Q: The target is a filamentous hemagglutinin N-terminal domain-containing protein from Pseudomonadota, possibly just one domain: INQHTDKLITNWQDFSVAGGERVSFKQPDVKSVALNRVIGTNGSQIHGQIDANGKVFVVNPNGVVFGAGAQVNVGGLVASTKDISDKDFLAGTYRFSGTSGHSVENAGTITAAEGGSVALLG

The starting binder is an antibody Fv: VH: EVQLVESGGGLVQPDGSLRLSCAVSGYTIGPLDYYNWIRQTPGKGLEWVASVASIGRANYNPSVKGRITISRDGSKNTFYLQMNSLRAEDTAVYYCAKLGAYSTEGPDYVWGQGTLVTVSS VL: DIQLTQSPSSLSASVGDRVTITCRASKSIESLGINLLNWYQQKPGRAPKLLIYAADKLESGVPSRFSGSGSGTDFTLTISSLQPEDFATYYCQQLYNNQWTFGQGTKVEIK

The predicted pose of the binder on its target:
């Protein structure tokens, strides 16, 4: 995934990474942010690798699972079952709202760069 | 430039089988892509047939369920539609398409040119 | 499954006319505040071309005379000033529930 602007919002039908697969976000700089919102009906199953030089959000009301083999190496991560509006995200106001009967689960390895953070909102 | 090119269409007898291929160029099939087959007839217009995602999640139009299988092969940068037990109503132009995701930097939707499948005795 | 009904099935119009085509879904097709409805233009012998995505967002390279509106179940494609190249068939498509459907199409012809 090549990001050309400071903030990217992508609406996916499905956002899942099988074991042995790799998704790389190539962002303009380390403060760049990519929001990955799942608008389909499947929960996100992350069993492979996610790499980014900036920050990555994964929003899926149907749940987000990082499997035991998952390797997430990013500048920062937010994984949430609650949504954020495009307006709030683009403004840098990270306000999540909504109700989900699903959860964010992590059995894998999530590594944030120096000065970054990891938030799992379920 | 991303291009999708269908192949494998042609004339087939009722109850026959046919495999359609969609070759992708200018882009490497990725784990987050959503790949589709859509067909078109003069009587029914556009009809979604099947979709497949990264981890083998496939969805089928109920009208073709049990007779059709969609699959992808990342090593060949190609995805497929296997059609069995073909009927006259399956006669159509079949398009492959990369549809589903879109972003604030624009959608990345691509359609092939179509391949004709004719089921005739 | 979700049925999409377009109105009208065909229309005749002159260059410069404002054209309005509607698409009605049998159920709401909104997910996370996003209306999962695309509009396509198709000319004979060609694949459909995306015009509008997410009900109201214009695809890159599509003229600004095209616009989309609506939410939930009722959607509209508008051509503000019809041009000679706009005579084609227009389809709506929903992407809501992994059983995607298309409207039956609206043929726009020269008067």
């Amino acid at each position: 995934i090549n990001q050309h602007t400071d903030k990217l919002i992508t609406n996916w039908q499905d956002f899942s990474v099988a074991g042995g697969e790799r998704v790389s976000f190539k962002q303009p700089d380390v403060k760049s942010v990519a929001l990955n919102r799942v608008i389909g009906t499947n929960g996100s199953q992350i069993h492979g690798q996610i790499d980014a030089n900036g920050k990555v959000f994964v929003v899926n009301p149907n749940g987000v699972v990082f499997g035991a083999g998952a390797q997430v190496n990013v500048g920062g991560l937010v994984a949430s079952t609650k949504d954020i509006s495009d307006k709030d995200f683009l403004a840098g106001t990270y306000r999540f709202s909504g109700t989900s009967g699903h959860s964010v689960e992590n059995a894998g390895t999530i590594t944030a760069a120096e000065g970054g953070s990891v938030a799992l909102l379920g | 430039e991303v291009q999708l090119v269908e192949s494998g269409g042609g004339l087939v007898q009722p109850d026959g089988s046919l495999r359609l291929s969609c070759a992708v160029s200018g882009y490497t099939i990725g784990p987050l892509d959503y790949y589709n087959w859509i067909r078109q007839t003069p009587g029914k217009g556009l009809e979604w047939v099947a979709s497949v995602a990264s981890i083998g999640r496939a969805n089928y139009n109920p009208s073709v369920k049990g007779r059709i299988t969609i699959s992808r092969d990342g090593s060949k940068n190609t995805f497929y539609l296997q059609m069995n037990s073909l009927r006259a109503e399956d006669t159509a132009v079949y398009y492959c398409a990369k549809l589903g995701a879109y972003s604030t930097e624009g959608p990345d939707y691509v359609w092939g040119q179509g391949t004709l499948v004719t089921v005739s005795s | 499954d979700i049925q999409l009904t377009q109105s009208p099935s065909s229309l005749s119009a002159s260059v410069g006319d404002r054209v309005t085509i509607t698409c009605r879904a049998s159920k709401s097709i909104e997910s996370l505040g996003i209306n999962l409805l695309n509009w396509y233009q198709q000319k004979p012998g060609r694949a459909p071309k995306l015009l509008i995505y997410a009900a109201d967002k214009l695809e890159s390279g599509v003229p600004s005379r095209f616009s989309g509106s609506g939410s939930g179940t009722d959607f509209t494609l508008t051509i503000s000033s019809l041009q000679p190249e706009d005579f084609a068939t227009y389809y709506c498509q929903q992407l809501y529930n992994n059983q995607w459907t298309f409207g039956q199409g609206t043929k726009v012809e020269i008067k």

Where do they meet?

A: All structures and binding outcomes here are computed, with no experiment behind them. Numbering runs sequentially along each chain.

Heavy-chain CDR3 pairs its backbone with the target strand at Ile9 and Asn11. Heavy-chain CDR1 covers target Trp12, Phe15 and Val23, while CDR2 meets target Asp14 and Glu21. The light chain reaches target Gln13 and the region around Ile39. Each candidate is compared with the template, the best design so far.

Q: Heavy-chain Leu32 rests against target Trp12, Phe15 and Val23. What does L32M do?

A: Predicted binding is about the same, so the template stays. Methionine covers the same hydrophobic patch, suggesting that either nonpolar side chain fits, although heavy-chain Ser54 loses its hydrogen bond to target Glu21.

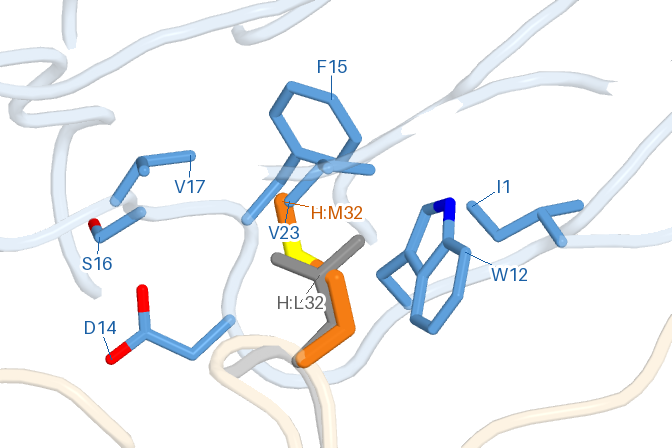
Heavy-chain L32M, with the old side chain gray, the new one orange and target residues, including Trp12, Phe15 and Val23, blue. Each close-up shows one of several predicted models, with close polar atoms joined by dashes; a bond that most other predictions lack is treated as absent in the text.

Q: Heavy-chain Ser103 touches target Thr10. What about S103R?

A: The prediction is essentially level, and serine stays. Arginine adds contact with target Leu8, but heavy-chain Thr104 and Glu105 lose hydrogen bonds to the target backbone at Ile9 and His4. The gains and losses may cancel.

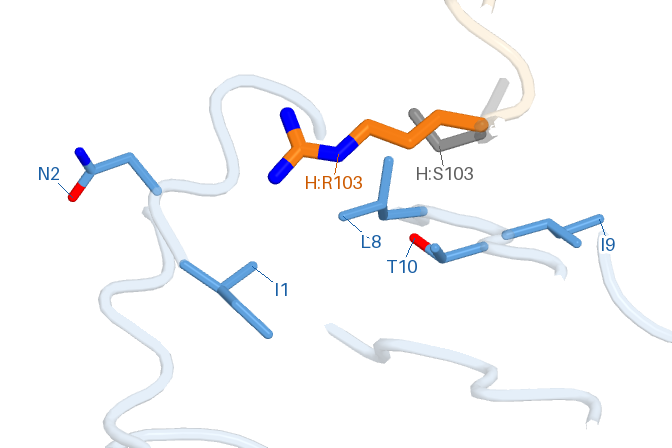
Heavy-chain S103R near target Leu8, Ile9 and Thr10.

Q: And heavy-chain S103D, at the same spot?

A: It is disfavored by the calculation. Aspartate trades target Thr10 for Leu8, and the same neighboring bonds disappear. Since arginine tolerates those losses, the negative charge or the missing Thr10 contact may be responsible.

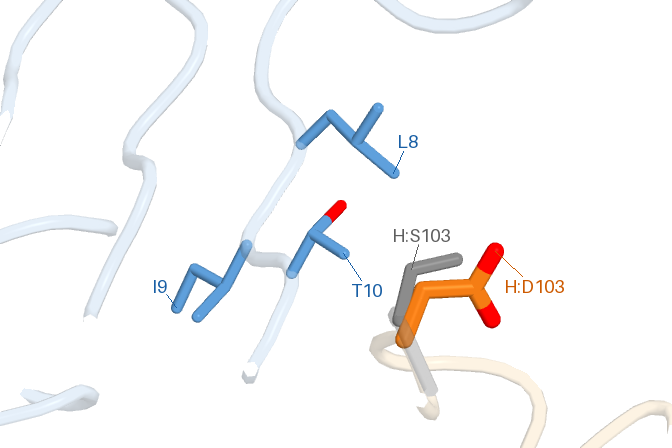
Heavy-chain S103D beside target Leu8, Ile9 and Thr10.

Q: Light-chain Leu95 hydrogen-bonds to target Gln13 through its backbone. How does L95N fare?

A: It comes out about even and is not kept. Asparagine preserves that bond, which plausibly depends little on the side chain.

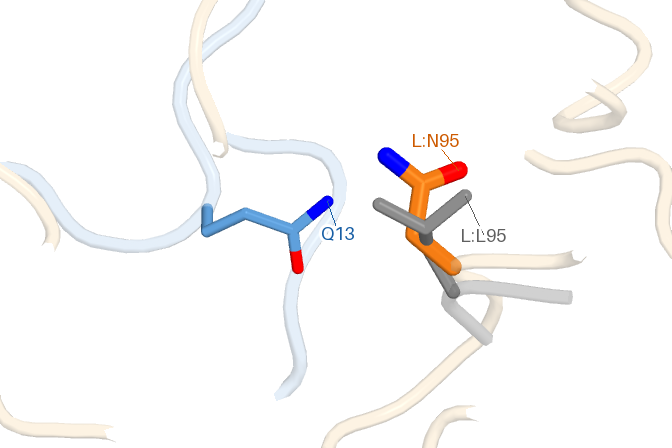
Light-chain L95N with target Gln13.

Q: Heavy-chain Tyr102 lies against target Asn11 and pairs with its backbone. What happens with Y102W?

A: This candidate is predicted to bind better and becomes the template. Tryptophan keeps the Asn11 contacts and also reaches target Ile39. Its larger ring probably buries more hydrophobic surface, outweighing losses that include the hydrogen bonds from light-chain Ser31 and Leu95 to target Ile39 and Gln13.

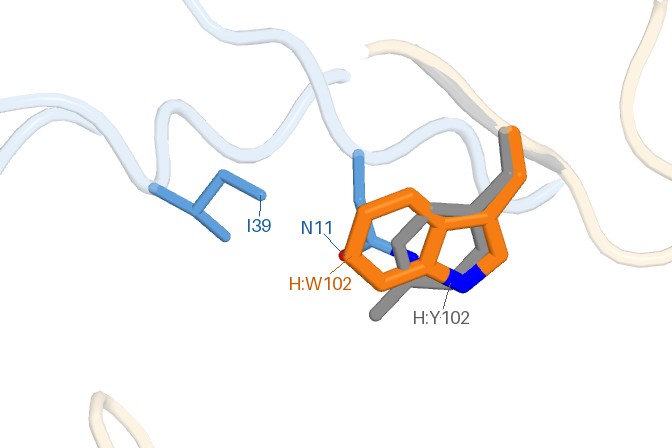
Heavy-chain Y102W with target Asn11 and Ile39.

Q: On that template, what does heavy-chain S103E do to the position beside target Thr10?

A: It comes out far behind in the prediction. Glutamate only grazes target Ile9 and Thr10, and heavy-chain Thr104 loses its backbone pairing with Ile9. Disturbed strand pairing is a likely cause.

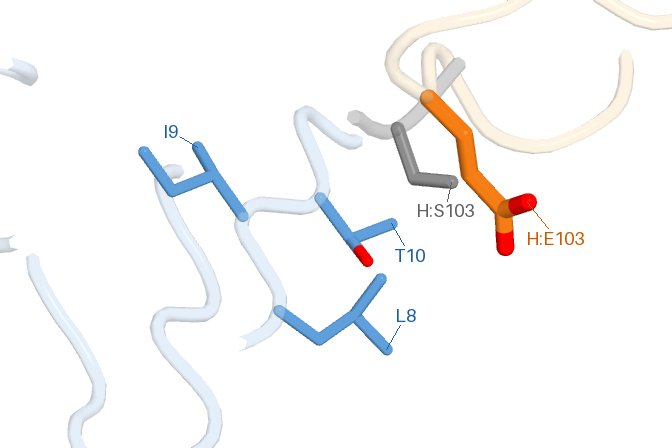
Heavy-chain S103E alongside target Leu8, Ile9 and Thr10.

Q: Heavy-chain Ser54 now hydrogen-bonds to target Glu21 and the backbone of Ala18. What about S54K?

A: It is a poorer predicted binder. Lysine forms a salt bridge with Glu21 and bonds to the backbone of target Ser16, but the Ala18 bond goes, as does the bond from heavy-chain Arg57 to Ser16. A small side chain may suit this polar network better.

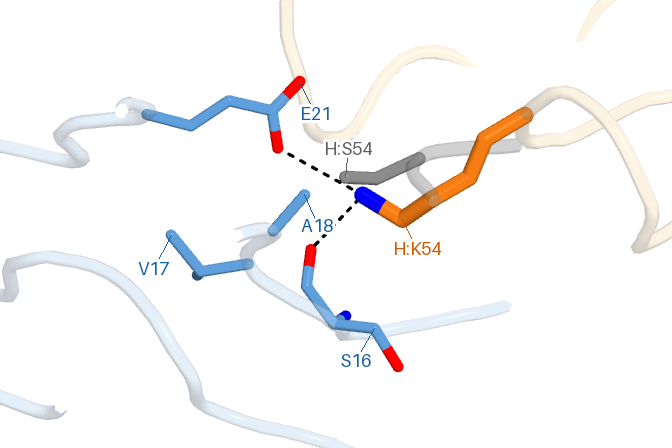
Heavy-chain S54K near target Ser16, Ala18 and Glu21.

Q: Heavy-chain Pro31 sits against target Glu21 and Val23. How does P31F compare?

A: The calculation disfavors it. Phenylalanine keeps only the Glu21 contact, and heavy-chain Ser54 loses its bonds to target Ala18 and Glu21. The bulky ring may unsettle the neighboring loop.

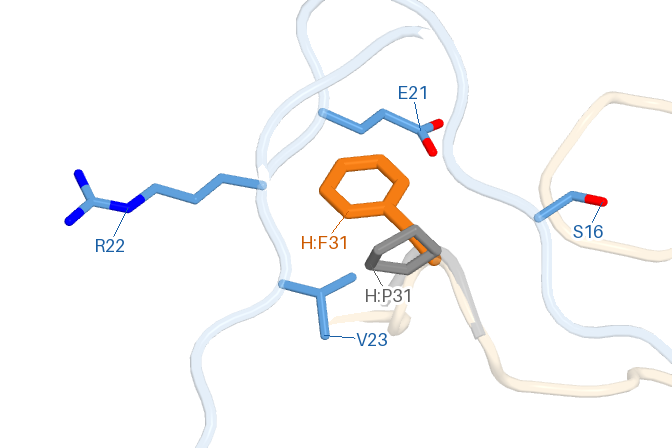
Heavy-chain P31F with target Glu21, Arg22 and Val23.

Q: Back at heavy-chain Ser103, next to target Thr10, what does S103Y give?

A: It is predicted to bind worse. Tyrosine touches both Leu8 and Thr10 of the target, yet heavy-chain Thr104 loses its hydrogen bonds to Ile9, including the backbone pairing. Extra side-chain contact apparently cannot replace them.

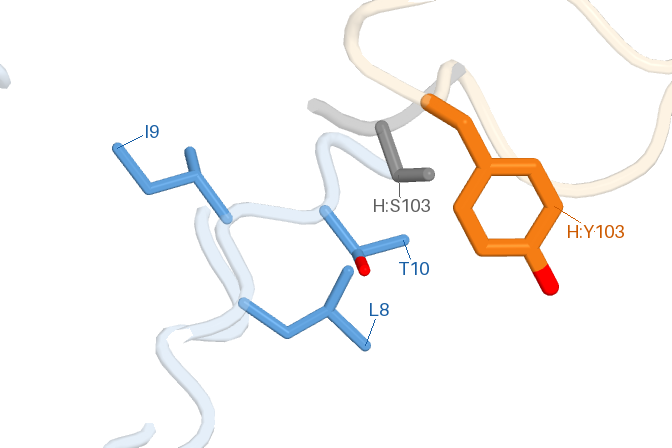
Heavy-chain S103Y next to target Leu8, Ile9 and Thr10.

Q: In this template, light-chain Leu95 only brushes target Gln13. What does L95N do here?

A: This time it comes out behind in the prediction. Asparagine restores the backbone bond to Gln13, and other bonds to that residue appear, so the contacts do not explain the result. A substitution that is neutral on one template can be costly on another.

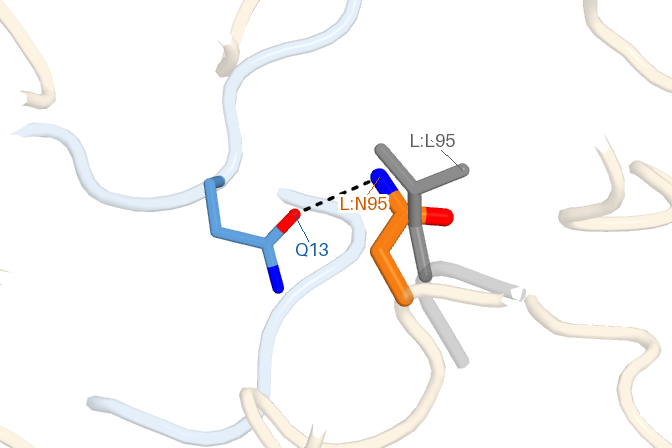
Light-chain L95N beside target Gln13.

Q: Heavy-chain Gly100 makes a backbone hydrogen bond to target Gln13. And G100V?

A: That candidate is a much poorer predicted binder. Valine makes no lasting contact with the target. The loop probably needs glycine's small size or backbone freedom, and branched valine offers neither.

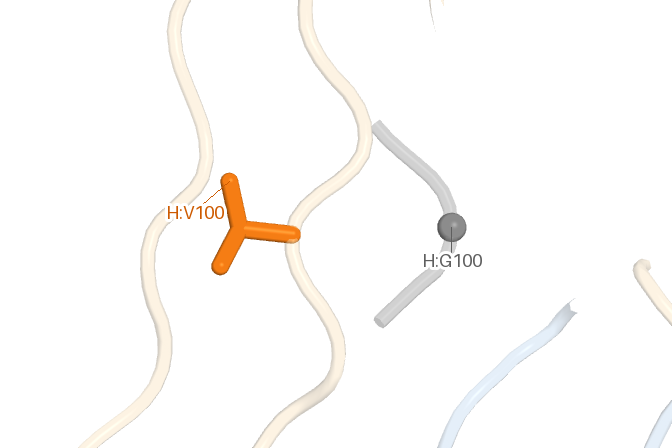
Heavy-chain G100V, with the old binder laid onto the new pose and no target residue close enough to draw.

Q: Heavy-chain Ile55 makes only glancing contact with target Ala18. What follows from I55D?

A: Predicted binding is worse. Aspartate touches target Ser16 but sits near target Asp14, where like charges probably repel. Heavy-chain Ser54 also loses its bonds to target Ala18 and Glu21.

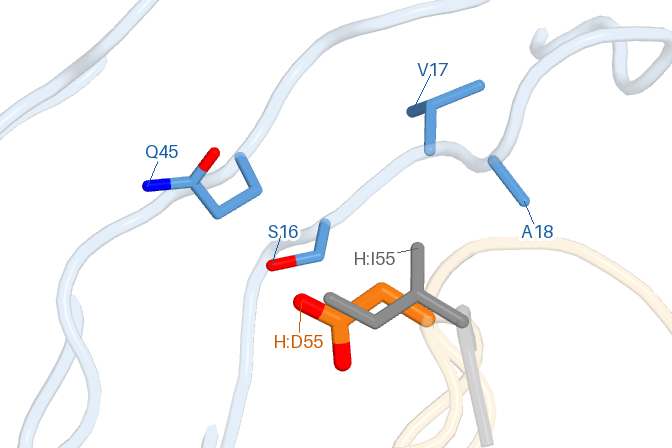
Heavy-chain I55D near target Ser16, Ala18 and Gln45.

Q: Light-chain Trp100 leans on target Gln13. What about W100H?

A: It is disfavored by the calculation. Histidine has no stable target contact, although hydrogen bonds appear elsewhere. Its smaller ring probably cannot fill the space against Gln13.

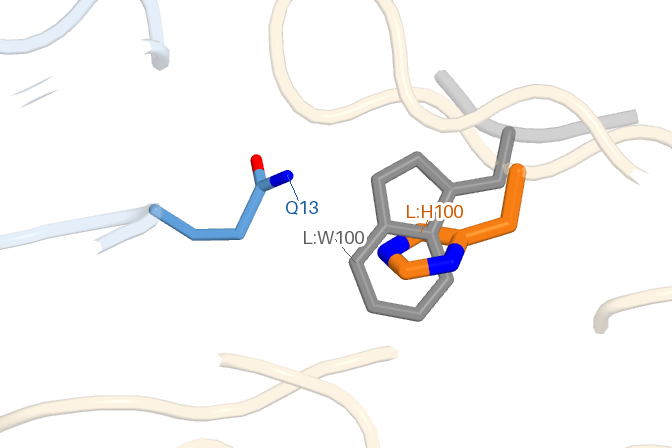
Light-chain W100H with target Gln13.

Q: Heavy-chain Glu105 hydrogen-bonds to target His4 and Thr5 and touches Leu8. How does E105H fare?

A: The prediction hardly moves, so glutamate stays. Histidine simply rests against Thr5, without those hydrogen bonds. They may contribute little overall, perhaps because water competes for them.

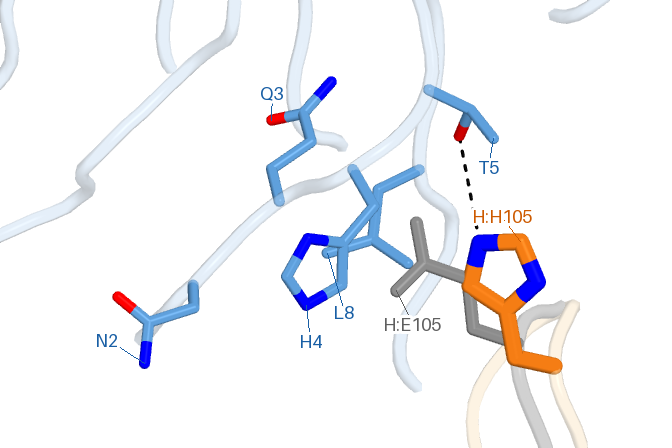
Heavy-chain E105H near target His4, Thr5 and Leu8.

Q: Light-chain Ser31 scarcely reaches target Ile39. What does S31Y do?

A: It comes out ahead in the prediction and becomes the template. Tyrosine lies against Ile39, and light-chain Asn97 gains contact with target Thr41. The ring probably covers hydrophobic surface that serine leaves exposed.

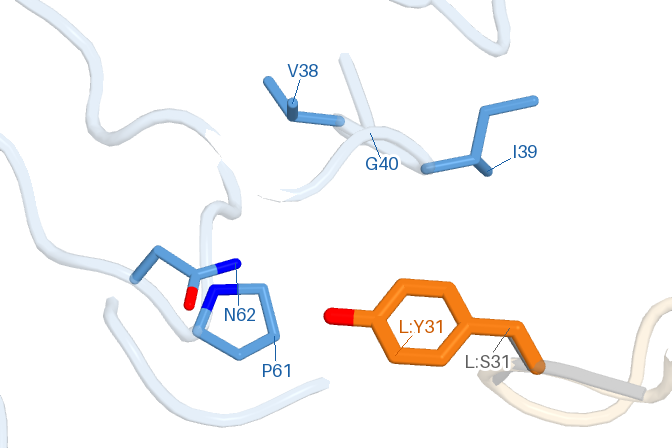
Light-chain S31Y with target Val38, Ile39, Gly40 and Pro61.

Q: Which design is best overall?

A: The one carrying heavy-chain Y102W and light-chain S31Y, which has a confidently modelled interface and is predicted to bind far better than the start: VH: EVQLVESGGGLVQPDGSLRLSCAVSGYTIGPLDYYNWIRQTPGKGLEWVASVASIGRANYNPSVKGRITISRDGSKNTFYLQMNSLRAEDTAVYYCAKLGAWSTEGPDYVWGQGTLVTVSS VL: DIQLTQSPSSLSASVGDRVTITCRASKSIEYLGINLLNWYQQKPGRAPKLLIYAADKLESGVPSRFSGSGSGTDFTLTISSLQPEDFATYYCQQLYNNQWTFGQGTKVEIK

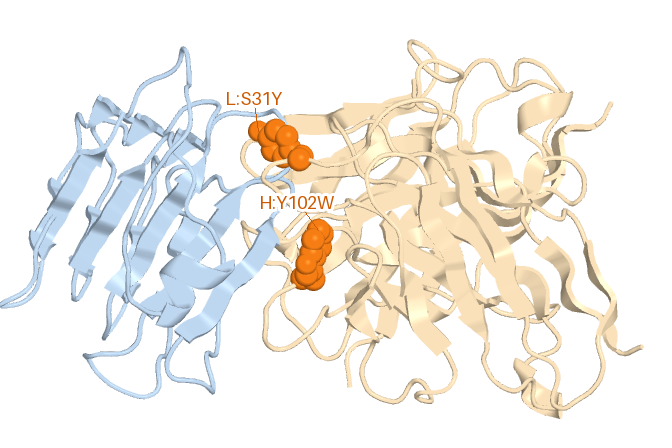
The whole final complex, with the target pale blue, the binder pale orange and the side chains changed by heavy-chain Y102W and light-chain S31Y as orange spheres.

Q: So what does this target want from a binder?

A: The predictions favor large aromatic side chains around target Ile39, supplied by heavy-chain Trp102 and light-chain Tyr31. They also favor intact backbone pairing of heavy-chain residues 102 and 104 with target Asn11 and Ile9. In that loop, glycine suits position 100 and serine suits 103, where arginine is tolerated on the starting design. Position 105 accepts glutamate or histidine.

Elsewhere in the heavy chain, the predictions support leucine or methionine at 32 against the hydrophobic patch, with compact Pro31 and Ser54 near target Glu21. In the light chain, they favor keeping Trp100 against target Gln13, and Leu95 nearby. The salt bridge from heavy-chain Arg57 to target Asp14 persists, though no candidate tests its importance.

The predictions argue against acidic residues or tyrosine at heavy-chain 103, negative charge near target Asp14, and added bulk at heavy-chain 31, 54 or 100. A new salt bridge or hydrogen bond does not by itself make a better predicted binder.